A phenylalanine flanked by leucines sits where a helix meets a strand in the target, a nucleotidyltransferase domain protein from Methanomassiliicoccaceae. The binder is a 120-residue nanobody. All structures and binding effects here are computed estimates, and none has been tested by experiment.

Target sequence: MPSAKKKIYSIGELKEIVAPVAERYGVAKVYLFGSVARGDYDENSDYDFCIEPGRIQDLLALSGFFQDLRYAVGREIDLVDTKSLKPDFLNAVLSEGVIVYEE

Starting nanobody: EVQLAESGGGLVEPGGSLRLSCAASGRISSNDIMGWGRQAPGKQRELVATIQSDGSTEYVDSVKGRFTISRDNAKNTVYLQMNSLKPEDTAVYYCNAITMKDGKLTNASWGQGTQVTVSS

Predicted starting complex, target first:
């Protein structure tokens, strides 16, 4: 039996949850993408986030942001940055993603 | 969930050595990047060393030649051998594990830290 998870938050709720974490780390922009952004998620879905890193410049800062964001949203997450994506995938995230934080 | 437990910190004289250990419990991906960070009083946490599963290492300039990171995959443990310690190495040292899959960061964990104090 899978462990209980926090509910999937609405986009408006996510914006409120993400903002203080993104501000603390100096992130420039956060996109939500994947099943939650499309609205085709289920009770086992994780959030998929993509960021424009802003002031995050190494793996330690990135891992700190990851851990704090995961704690804040109360569910597992995946995190990518815009400079790590192949152009086609990046274009899909930018065109289909929902902005949940922008500095 | 990976839990990380640091040990081996303590008080040491300048020029001395310490060996930190970080034991991981729970599932670790074969592609995890392990590492150590540190935070001195009043300063931001900074990178010290990382080690990938293939043995590749990186160090911050201030510790090169003095610190050595290593890992024992059979024991799920990473070590930091610290030699020629200086007062400026005084900090809480944190172990870190980062899981990357298909270009995505899918997990990150930090331990609670172990204090290293280098007294003059």
């Amino acid at each position: 039996m899978p462990s209980a998870k926090k509910k999937i938050y609405s986009i408006g709720e996510l914006k409120e949850i993400v903002a203080p974490v993104a501000e603390r780390y100096g992130v420039a922009k956060v996109y939500l993408f994947g099943s939650v952004a499309r609205g085709d998620y289920d009770e086992n879905s994780d959030y998929d986030f993509c960021i424009e890193p802003g002031r995050i410049q190494d793996l330690l800062a990135l891992s700190g942001f990851f851990q704090d964001l995961r704690y804040a949203v109360g569910r597992e997450i995946d995190l990518v940055d815009t400079k790590s994506l192949k152009p086609d995938f990046l274009n899909a995230v930018l065109s289909e993603g929902v902005i949940v934080y922008e500095e | 969930e990976v839990q990380l437990a640091e040990s081996g910190g303590g008080l040491v004289e300048p020029g001395g050595s310490l060996r930190l250990s970080c034991a991981a419990s729970g599932r670790i991906s074969s592609n995890d990047i392990m590492g150590w960070g540190r935070q001195a009083p009043g300063k931001q946490r900074e990178l010290v060393a990382t080690i990938q599963s293939d043995g590749s290492t990186e160090y911050v300039d201030s510790v090169k030649g003095r610190f050595t990171i290593s890992r024992d995959n059979a024991k799920n443990t990473v070590y930091l051998q610290m030699n020629s310690l200086k007062p400026e190495d005084t900090a809480v040292y944190y172990c870190n594990a980062i899981t990357m899959k298909d270009g995505k960061l899918t997990n990150a964990s930090w331990g609670q830290g172990t204090q290293v104090t280098v007294s003059s």

Numbering runs sequentially along each chain, without an antibody scheme. The phenylalanine is target Phe66, in a helical stretch running from Leu59 to Arg70, and the strand spans Ile77 to Val80. The nanobody's third binding loop, CDR3, reaches both. Every substitution is made in the nanobody, and each mutant is built from and compared with the incumbent, the best design so far.

## Mutant 1

For Ile98Trp + Leu105Tyr, what is the direction of any change in predicted binding?

Predicted binding deteriorates. In the incumbent, Ile98 rests against target Leu59 and Ser63, while Leu105 sits among target Leu62, Phe66 and Leu79 and forms a backbone hydrogen bond with Leu79. The mutant cannot be placed reliably on the target. Two bulky rings in CDR3 may crowd the interface, though their effects cannot be separated.

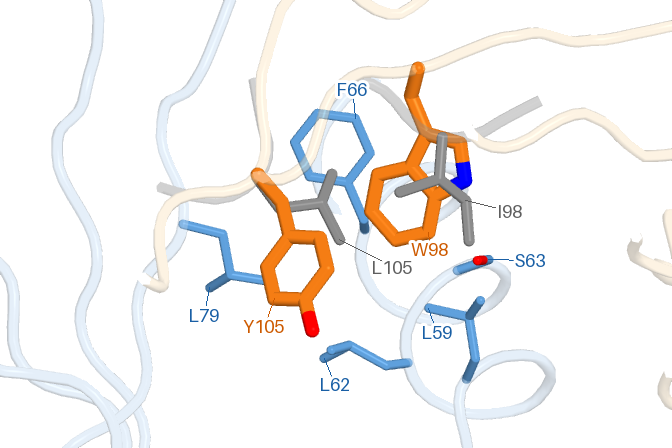
Ile98Trp + Leu105Tyr, with old side chains in gray, new ones in orange, and target Leu59, Leu62, Ser63, Phe66 and Leu79 in blue. Only one of the repeated predictions is pictured each time, with dashes for its possible hydrogen bonds; the text goes by what most predictions agree on, which may be fewer bonds.

## Mutant 2

How does modeled binding shift, if at all, with Gly103Trp?

It shows no clear shift. Gly103 in CDR3 only grazes target Val80 and Ser84, whereas tryptophan lies against Val80, Leu85 and Phe89. The added hydrophobic contact brings no evident advantage, so the starting design remains the incumbent.

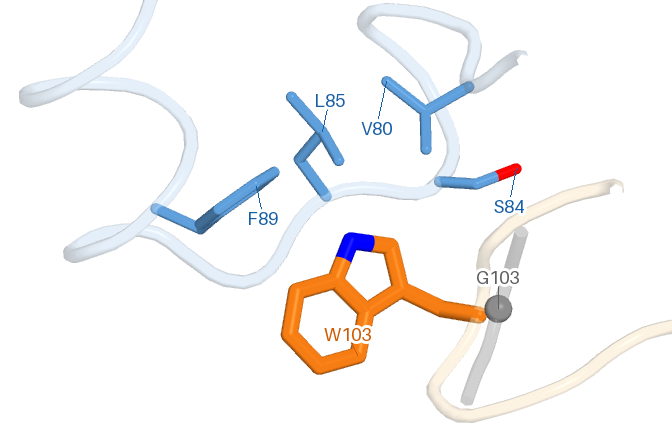
Gly103Trp beside target Val80, Ser84, Leu85 and Phe89.

## Mutant 3

If Leu105Asn were made, would binding to the target suffer?

Yes, binding is predicted to suffer. Leucine fits against target Leu62, Phe66 and Leu79, and with asparagine no dependable binding arrangement emerges. The two side chains are similar in size, so the likely problem is a polar amide among groups that cannot satisfy its hydrogen bonds.

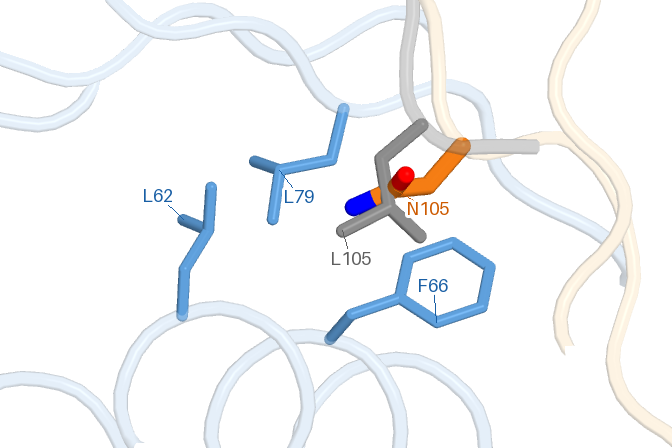
Leu105Asn with target Leu62, Phe66 and Leu79.

## Mutant 4

In which direction, if any, does Thr106Gly move binding?

Predicted binding improves greatly, and this mutant becomes the incumbent. Either residue at this CDR3 position only brushes target Phe66, Ile77 and Asp78, but the nanobody as a whole settles differently. In CDR2, Thr50 now meets target Leu60 and Gln52 meets target Leu59, while framework Leu47 moves from target Leu60 to Ser63. Binder Ile98 leaves target Leu59, and binder Asn107 loses its hydrogen bond to target Arg70.

Threonine branches close to the backbone and restricts its shape. Removing that branch may let the loop adopt a better fit.

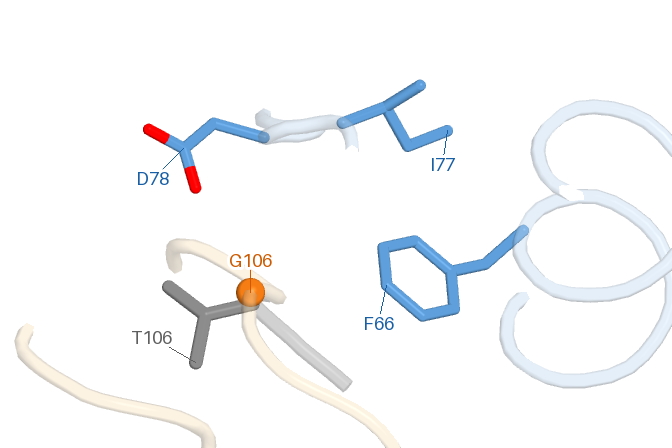
Thr106Gly near target Phe66, Ile77 and Asp78.

## Mutant 5

Can you tell how binding shifts, if at all, with Glu58Phe + Lys104Asn?

The prediction shifts sharply downward. Glu58 in CDR2 touches target Asp58 and Leu60, despite sharing the aspartate's negative charge. Lys104 in CDR3 lies along target Asp78 and Val80 and forms a salt bridge with Asp78. The mutant yields no trustworthy complex. Losing the salt bridge may outweigh any relief from repulsion, or the phenylalanine may fit poorly.

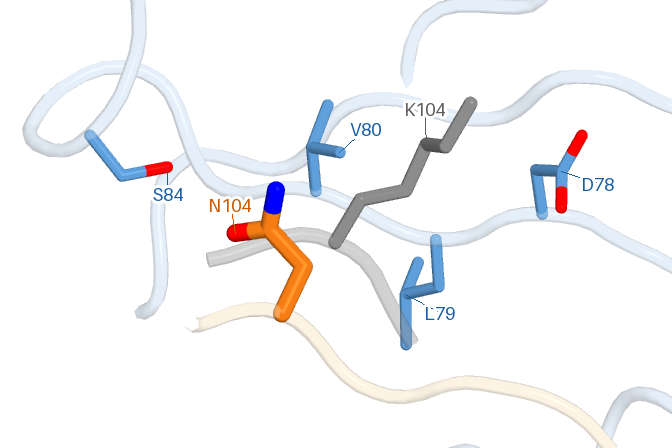
Lys104Asn with target Asp78, Leu79, Val80 and Ser84.

## Mutant 6

Would binding suffer if Ala108Gly were made?

No, it is predicted to improve, and Gly108 joins Gly106 in the incumbent. This CDR3 position keeps its backbone hydrogen bond to target Arg70 while giving up alanine's packing against that residue. Binder Leu47 gains contact with target Gly64. Binder Asn96 and Trp110 lose hydrogen bonds to target Gln67, with Asn96 resting against it instead. Dropping the methyl group plausibly lets the backbone lie more comfortably along the helix.

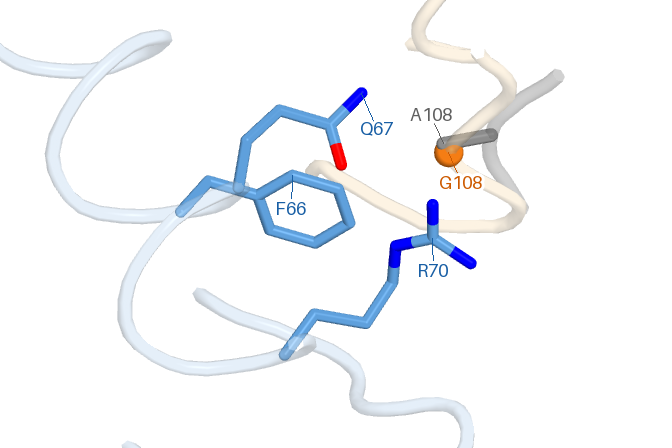
Ala108Gly beside target Phe66, Gln67 and Arg70.

## Mutant 7

For Asn96Asp, which way does binding change, if it does?

No clear change is predicted. At the base of CDR3, aspartate turns asparagine's contact with target Gln67 into a hydrogen bond. Binder Gln44 also reaches target Arg24, and binder Glu58 gains hydrogen bonds to the backbone of target Leu59 and Leu60. The cost of partly burying a charge may offset these gains. The incumbent keeps Asn96.

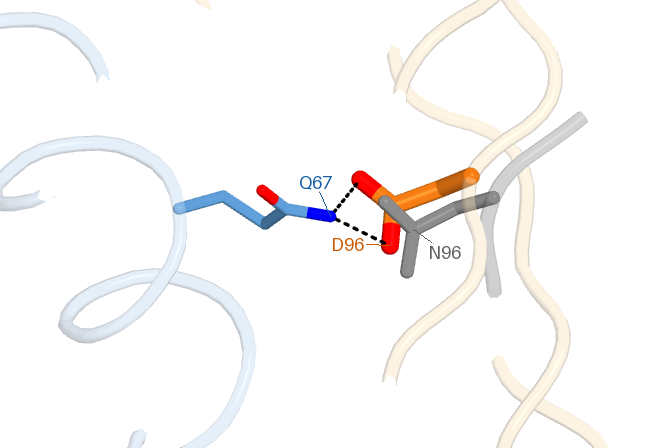
Asn96Asp next to target Gln67.

## Mutant 8

What shift in binding, if any, comes with Gly108His?

Predicted binding shifts far downward. Gly108 holds target Arg70 through a backbone hydrogen bond, and the histidine mutant has no reliable placement. Since even alanine fares worse than glycine here, there is probably too little room for a ring.

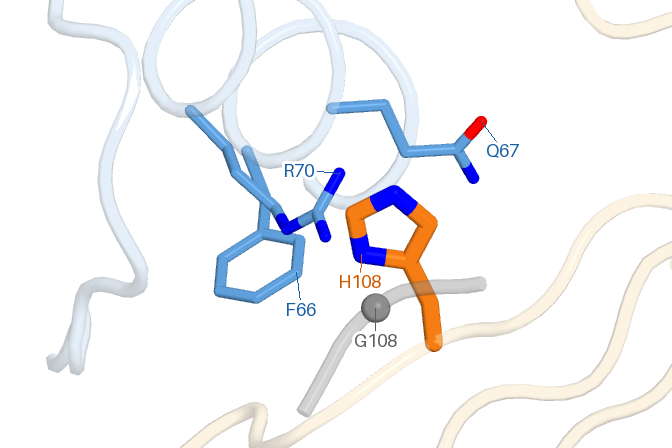
Gly108His with target Phe66, Gln67 and Arg70.

## Mutant 9

If Leu105Asn were made in the present incumbent, would binding suffer?

Yes, it is expected to suffer severely. Leu105 now contacts target Leu62 and Phe66 and retains its backbone bond to target Leu79. Asparagine again leaves the complex uncertain. The glycines at binder positions 106 and 108 apparently do not remove the need for a hydrophobic side chain here.

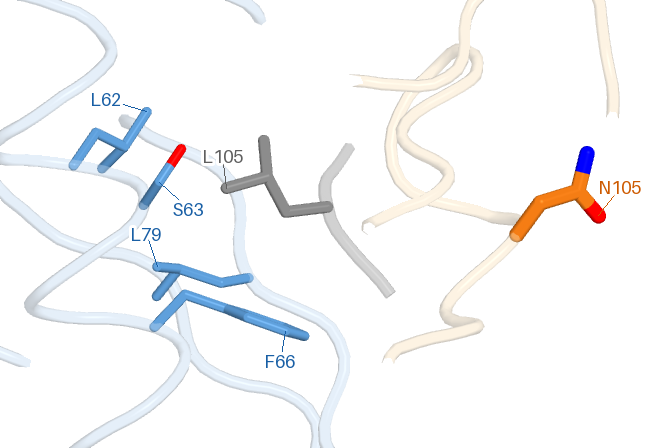
Leu105Asn laid onto the incumbent's pose, with target Leu62, Ser63, Phe66 and Leu79.

## Mutant 10

What is the direction of any binding change with Lys104Ser + Leu105Gln?

Modeled binding deteriorates greatly, and no convincing pose emerges. Serine cannot reproduce lysine's salt bridge to target Asp78 and offers less surface to target Val80. Glutamine puts a polar group where leucine meets target Leu62 and Phe66. The result agrees with Leu105Asn, but does not reveal how much the lysine matters alone.

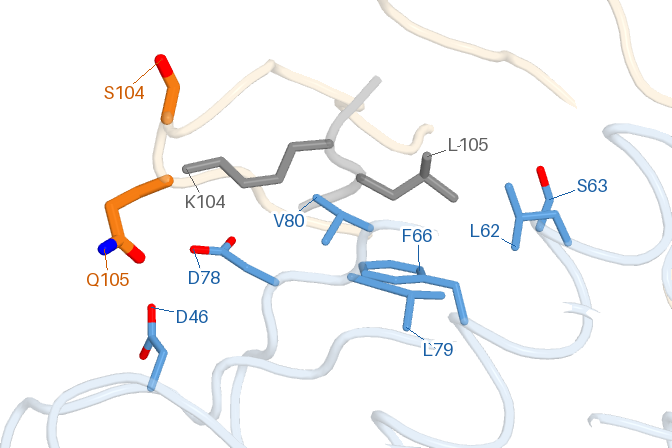
Lys104Ser + Leu105Gln laid onto the incumbent's pose, with target residues including Leu62, Phe66, Asp78 and Val80.

## Mutant 11

How does Asn107Tyr shift binding, if at all?

It shifts predicted binding downward. Both side chains at this CDR3 position merely skim target Phe66, Glu76 and Ile77, so the ring finds no substantial new contact. Elsewhere, binder Leu47 parts from target Gly64. That may reflect a change in seating, but the local contacts do not explain the decline.

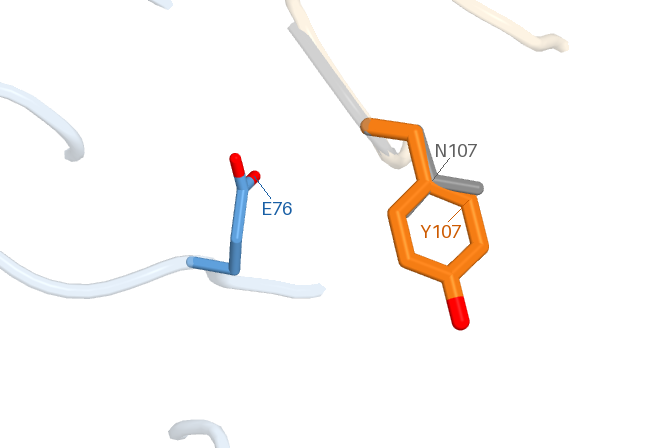
Asn107Tyr near target Glu76.

## Mutant 12

If Glu58Tyr + Ser109His were made, would binding suffer?

Yes, predicted binding suffers badly. In the incumbent, Glu58 lies against target Asp58 and Leu60, and Ser109 in CDR3 lightly touches target Gln67 and Arg70. The mutant's position is too uncertain to assign contacts. Both mutants with a ring at binder position 58 fare poorly, which suggests crowding, but each carries a second substitution that could be responsible.

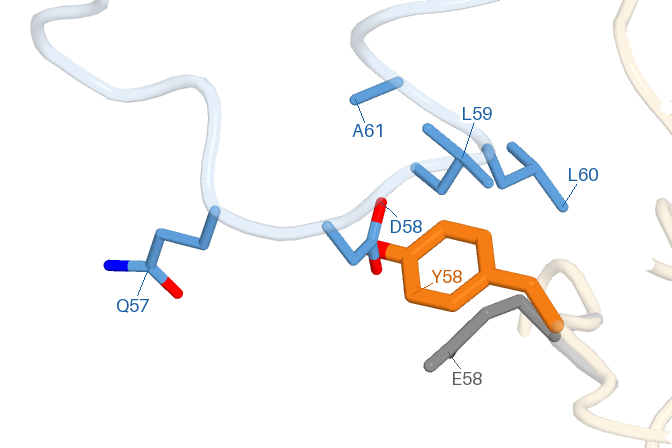
Glu58Tyr laid onto the incumbent's pose, with target Gln57, Asp58, Leu59, Leu60 and Ala61.

## Mutant 13

For Asp54Ser + Gly106Ser, in which direction does binding move, if any?

Predicted binding improves, and both serines enter the incumbent. Position 54 in CDR2 has no lasting target contact before or after, and Ser106, like glycine, only grazes target Phe66, Ile77 and Asp78. Framework Gln44 gains a hydrogen bond to target Arg24.

These contacts do not show which substitution helps. The result does suggest that position 106 needs a small, unbranched residue more than it needs glycine itself.

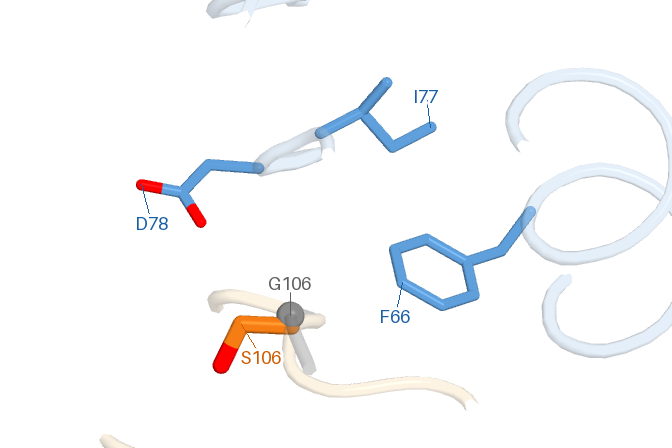
Gly106Ser beside target Phe66, Ile77 and Asp78.

## Mutant 14

Does binding shift with Leu105Ala, and if so, how?

It is predicted to shift downward. Alanine preserves the backbone bond to target Leu79 and the contact with Phe66, but falls short of Leu62. Binder Met100 moves from target Leu59 to Leu62, perhaps filling the gap at the expense of its former contact. Being nonpolar seems insufficient at position 105 without leucine's reach.

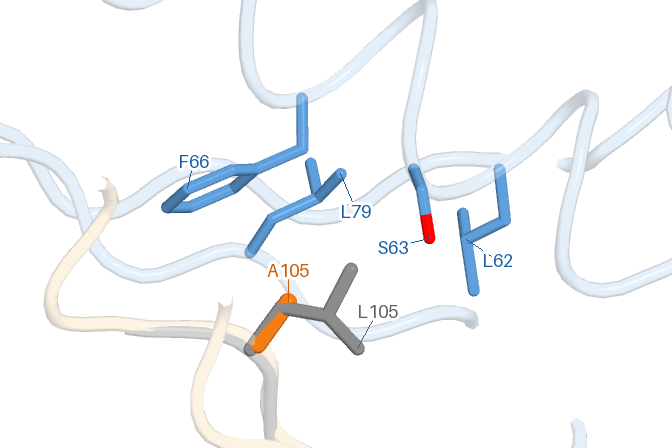
Leu105Ala with target Leu62, Ser63, Phe66 and Leu79.

## Mutant 15

Would binding suffer under Leu105Tyr + Gly108Tyr?

Yes, a large loss is predicted, with no dependable model of the complex. One tyrosine replaces the leucine lying against target Leu62 and Phe66, and the other adds bulk where the binder's backbone bonds to target Arg70. Earlier mutants show that both positions are sensitive, so either or both could account for the loss.

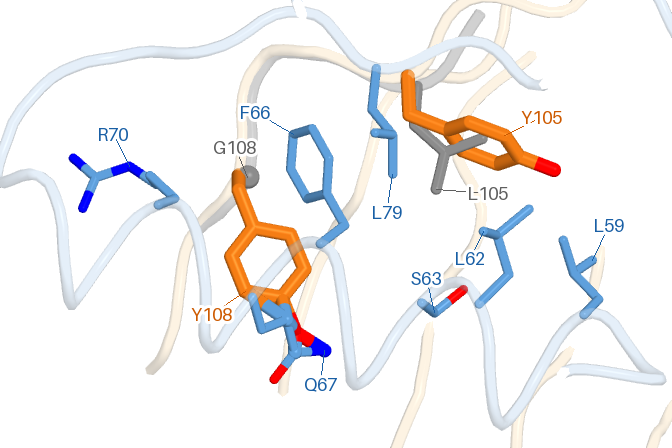
Leu105Tyr + Gly108Tyr with target residues including Leu62, Phe66, Gln67, Arg70 and Leu79.

## Mutant 16

Which direction, if any, does binding take with Thr50Asn + Asn107Glu?

Predicted binding stays about level. Asn50 in CDR2 keeps threonine's contact with target Leu60 and adds a hydrogen bond to target Ser63, while Glu107 remains at the fringe of the interface. Binder Leu47 gains target Leu60, but binder Val60 loses it, and binder Asn96 leaves target Gln67. Gains and losses may cancel, and neither substitution is kept.

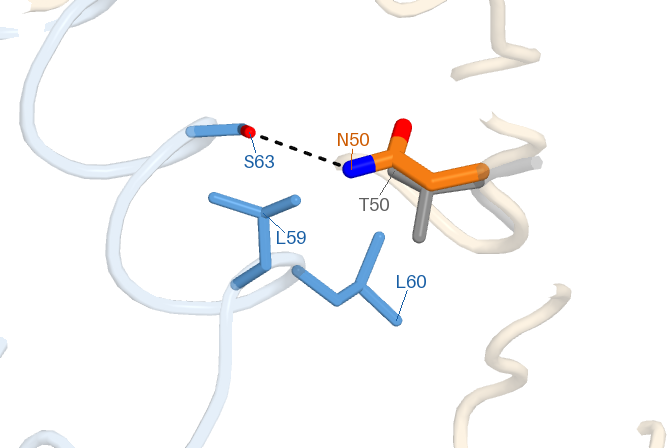
Thr50Asn beside target Leu59, Leu60 and Ser63.

## Mutant 17

How, if at all, does binding shift with Asn96Tyr?

The prediction hardly shifts, so the incumbent stands. Asparagine rests on target Gln67, whereas tyrosine only brushes Leu60, Ser63 and Gln67. Target Leu60 gains binder Leu47 but loses binder Glu58 and Val60, and the hydrogen bond from binder Gln44 to target Arg24 disappears. Together with Asn96Asp, this suggests a tolerant position.

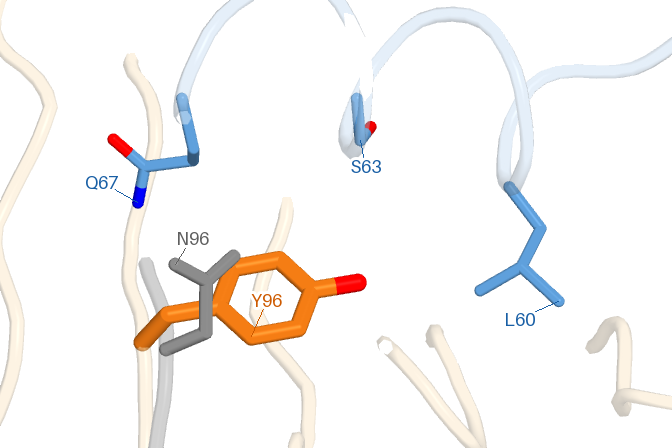
Asn96Tyr with target Leu60, Ser63 and Gln67.

## Mutant 18

If Leu105Trp were made, would binding to the target suffer?

Yes, modeled binding suffers. Tryptophan keeps the backbone bond to target Leu79 and the contacts with Leu62 and Phe66, and also spreads onto Leu59, Ser63 and Leu79. Meanwhile, binder Met100 loses target Leu59. The large ring may displace its neighbor or strain the loop, so touching more of the target need not mean fitting it better.

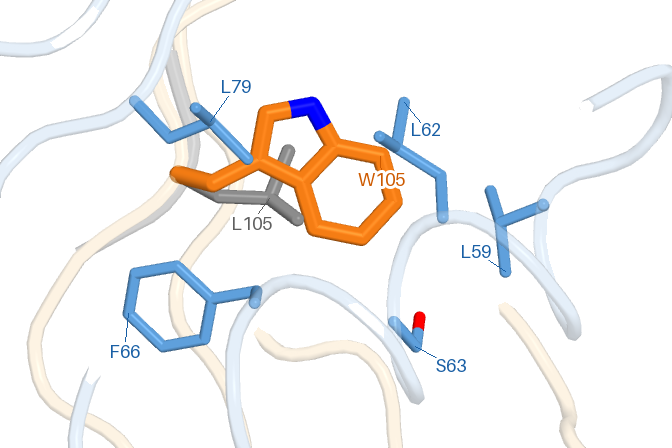
Leu105Trp among target Leu59, Leu62, Ser63, Phe66 and Leu79.

## What the target wants

The best design overall is mutant 13. It differs from the start by Asp54Ser + Thr106Ser + Ala108Gly, has a confidently modeled interface, and is predicted to bind far better.

Final nanobody: EVQLAESGGGLVEPGGSLRLSCAASGRISSNDIMGWGRQAPGKQRELVATIQSSGSTEYVDSVKGRFTISRDNAKNTVYLQMNSLKPEDTAVYYCNAITMKDGKLSNGSWGQGTQVTVSS

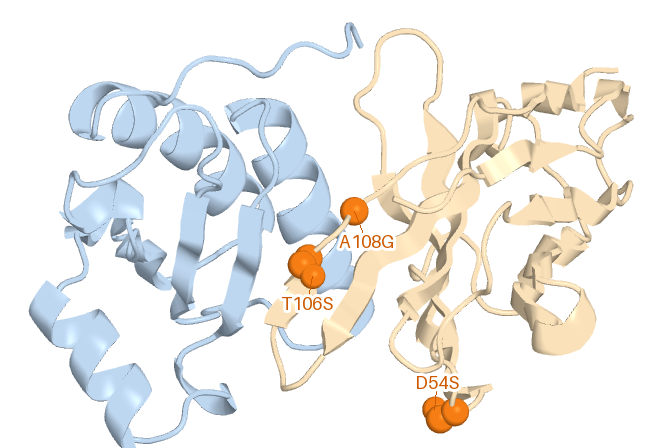
The whole final complex, with the target in pale blue, the binder in pale orange, and side chains that differ from the start as orange spheres.

The predictions favor a medium-sized hydrophobic side chain at binder position 105, where leucine meets target Leu62 and Phe66 and pairs its backbone with target Leu79. Nearby, they favor small residues: serine or glycine at 106, and glycine at 108, whose backbone bonds to target Arg70. They also support keeping binder Lys104 for its salt bridge to target Asp78, and binder Glu58 for its hydrogen bonds to the backbone of target Leu59 and Leu60, although neither is tested alone.

The rest of the modeled interface mostly follows the helix. Binder Ile33, Gln52 and Met100 cover target Leu59, binder Thr50 and Val60 cover target Leu60, and the hydrophobic binder residues Leu47, Ile98 and Trp110 line the stretch from target Ser63 to Gln67.

The predictions disfavor polar, much smaller or much larger replacements for binder Leu105, bulk at position 108, and tyrosine at 107. Extra contacts from positions 50, 96 or 103 bring no clear benefit in the mutants tried. What they favor is a well-fitted leucine against the target's phenylalanine, with small neighbors that appear to let CDR3 settle onto the site.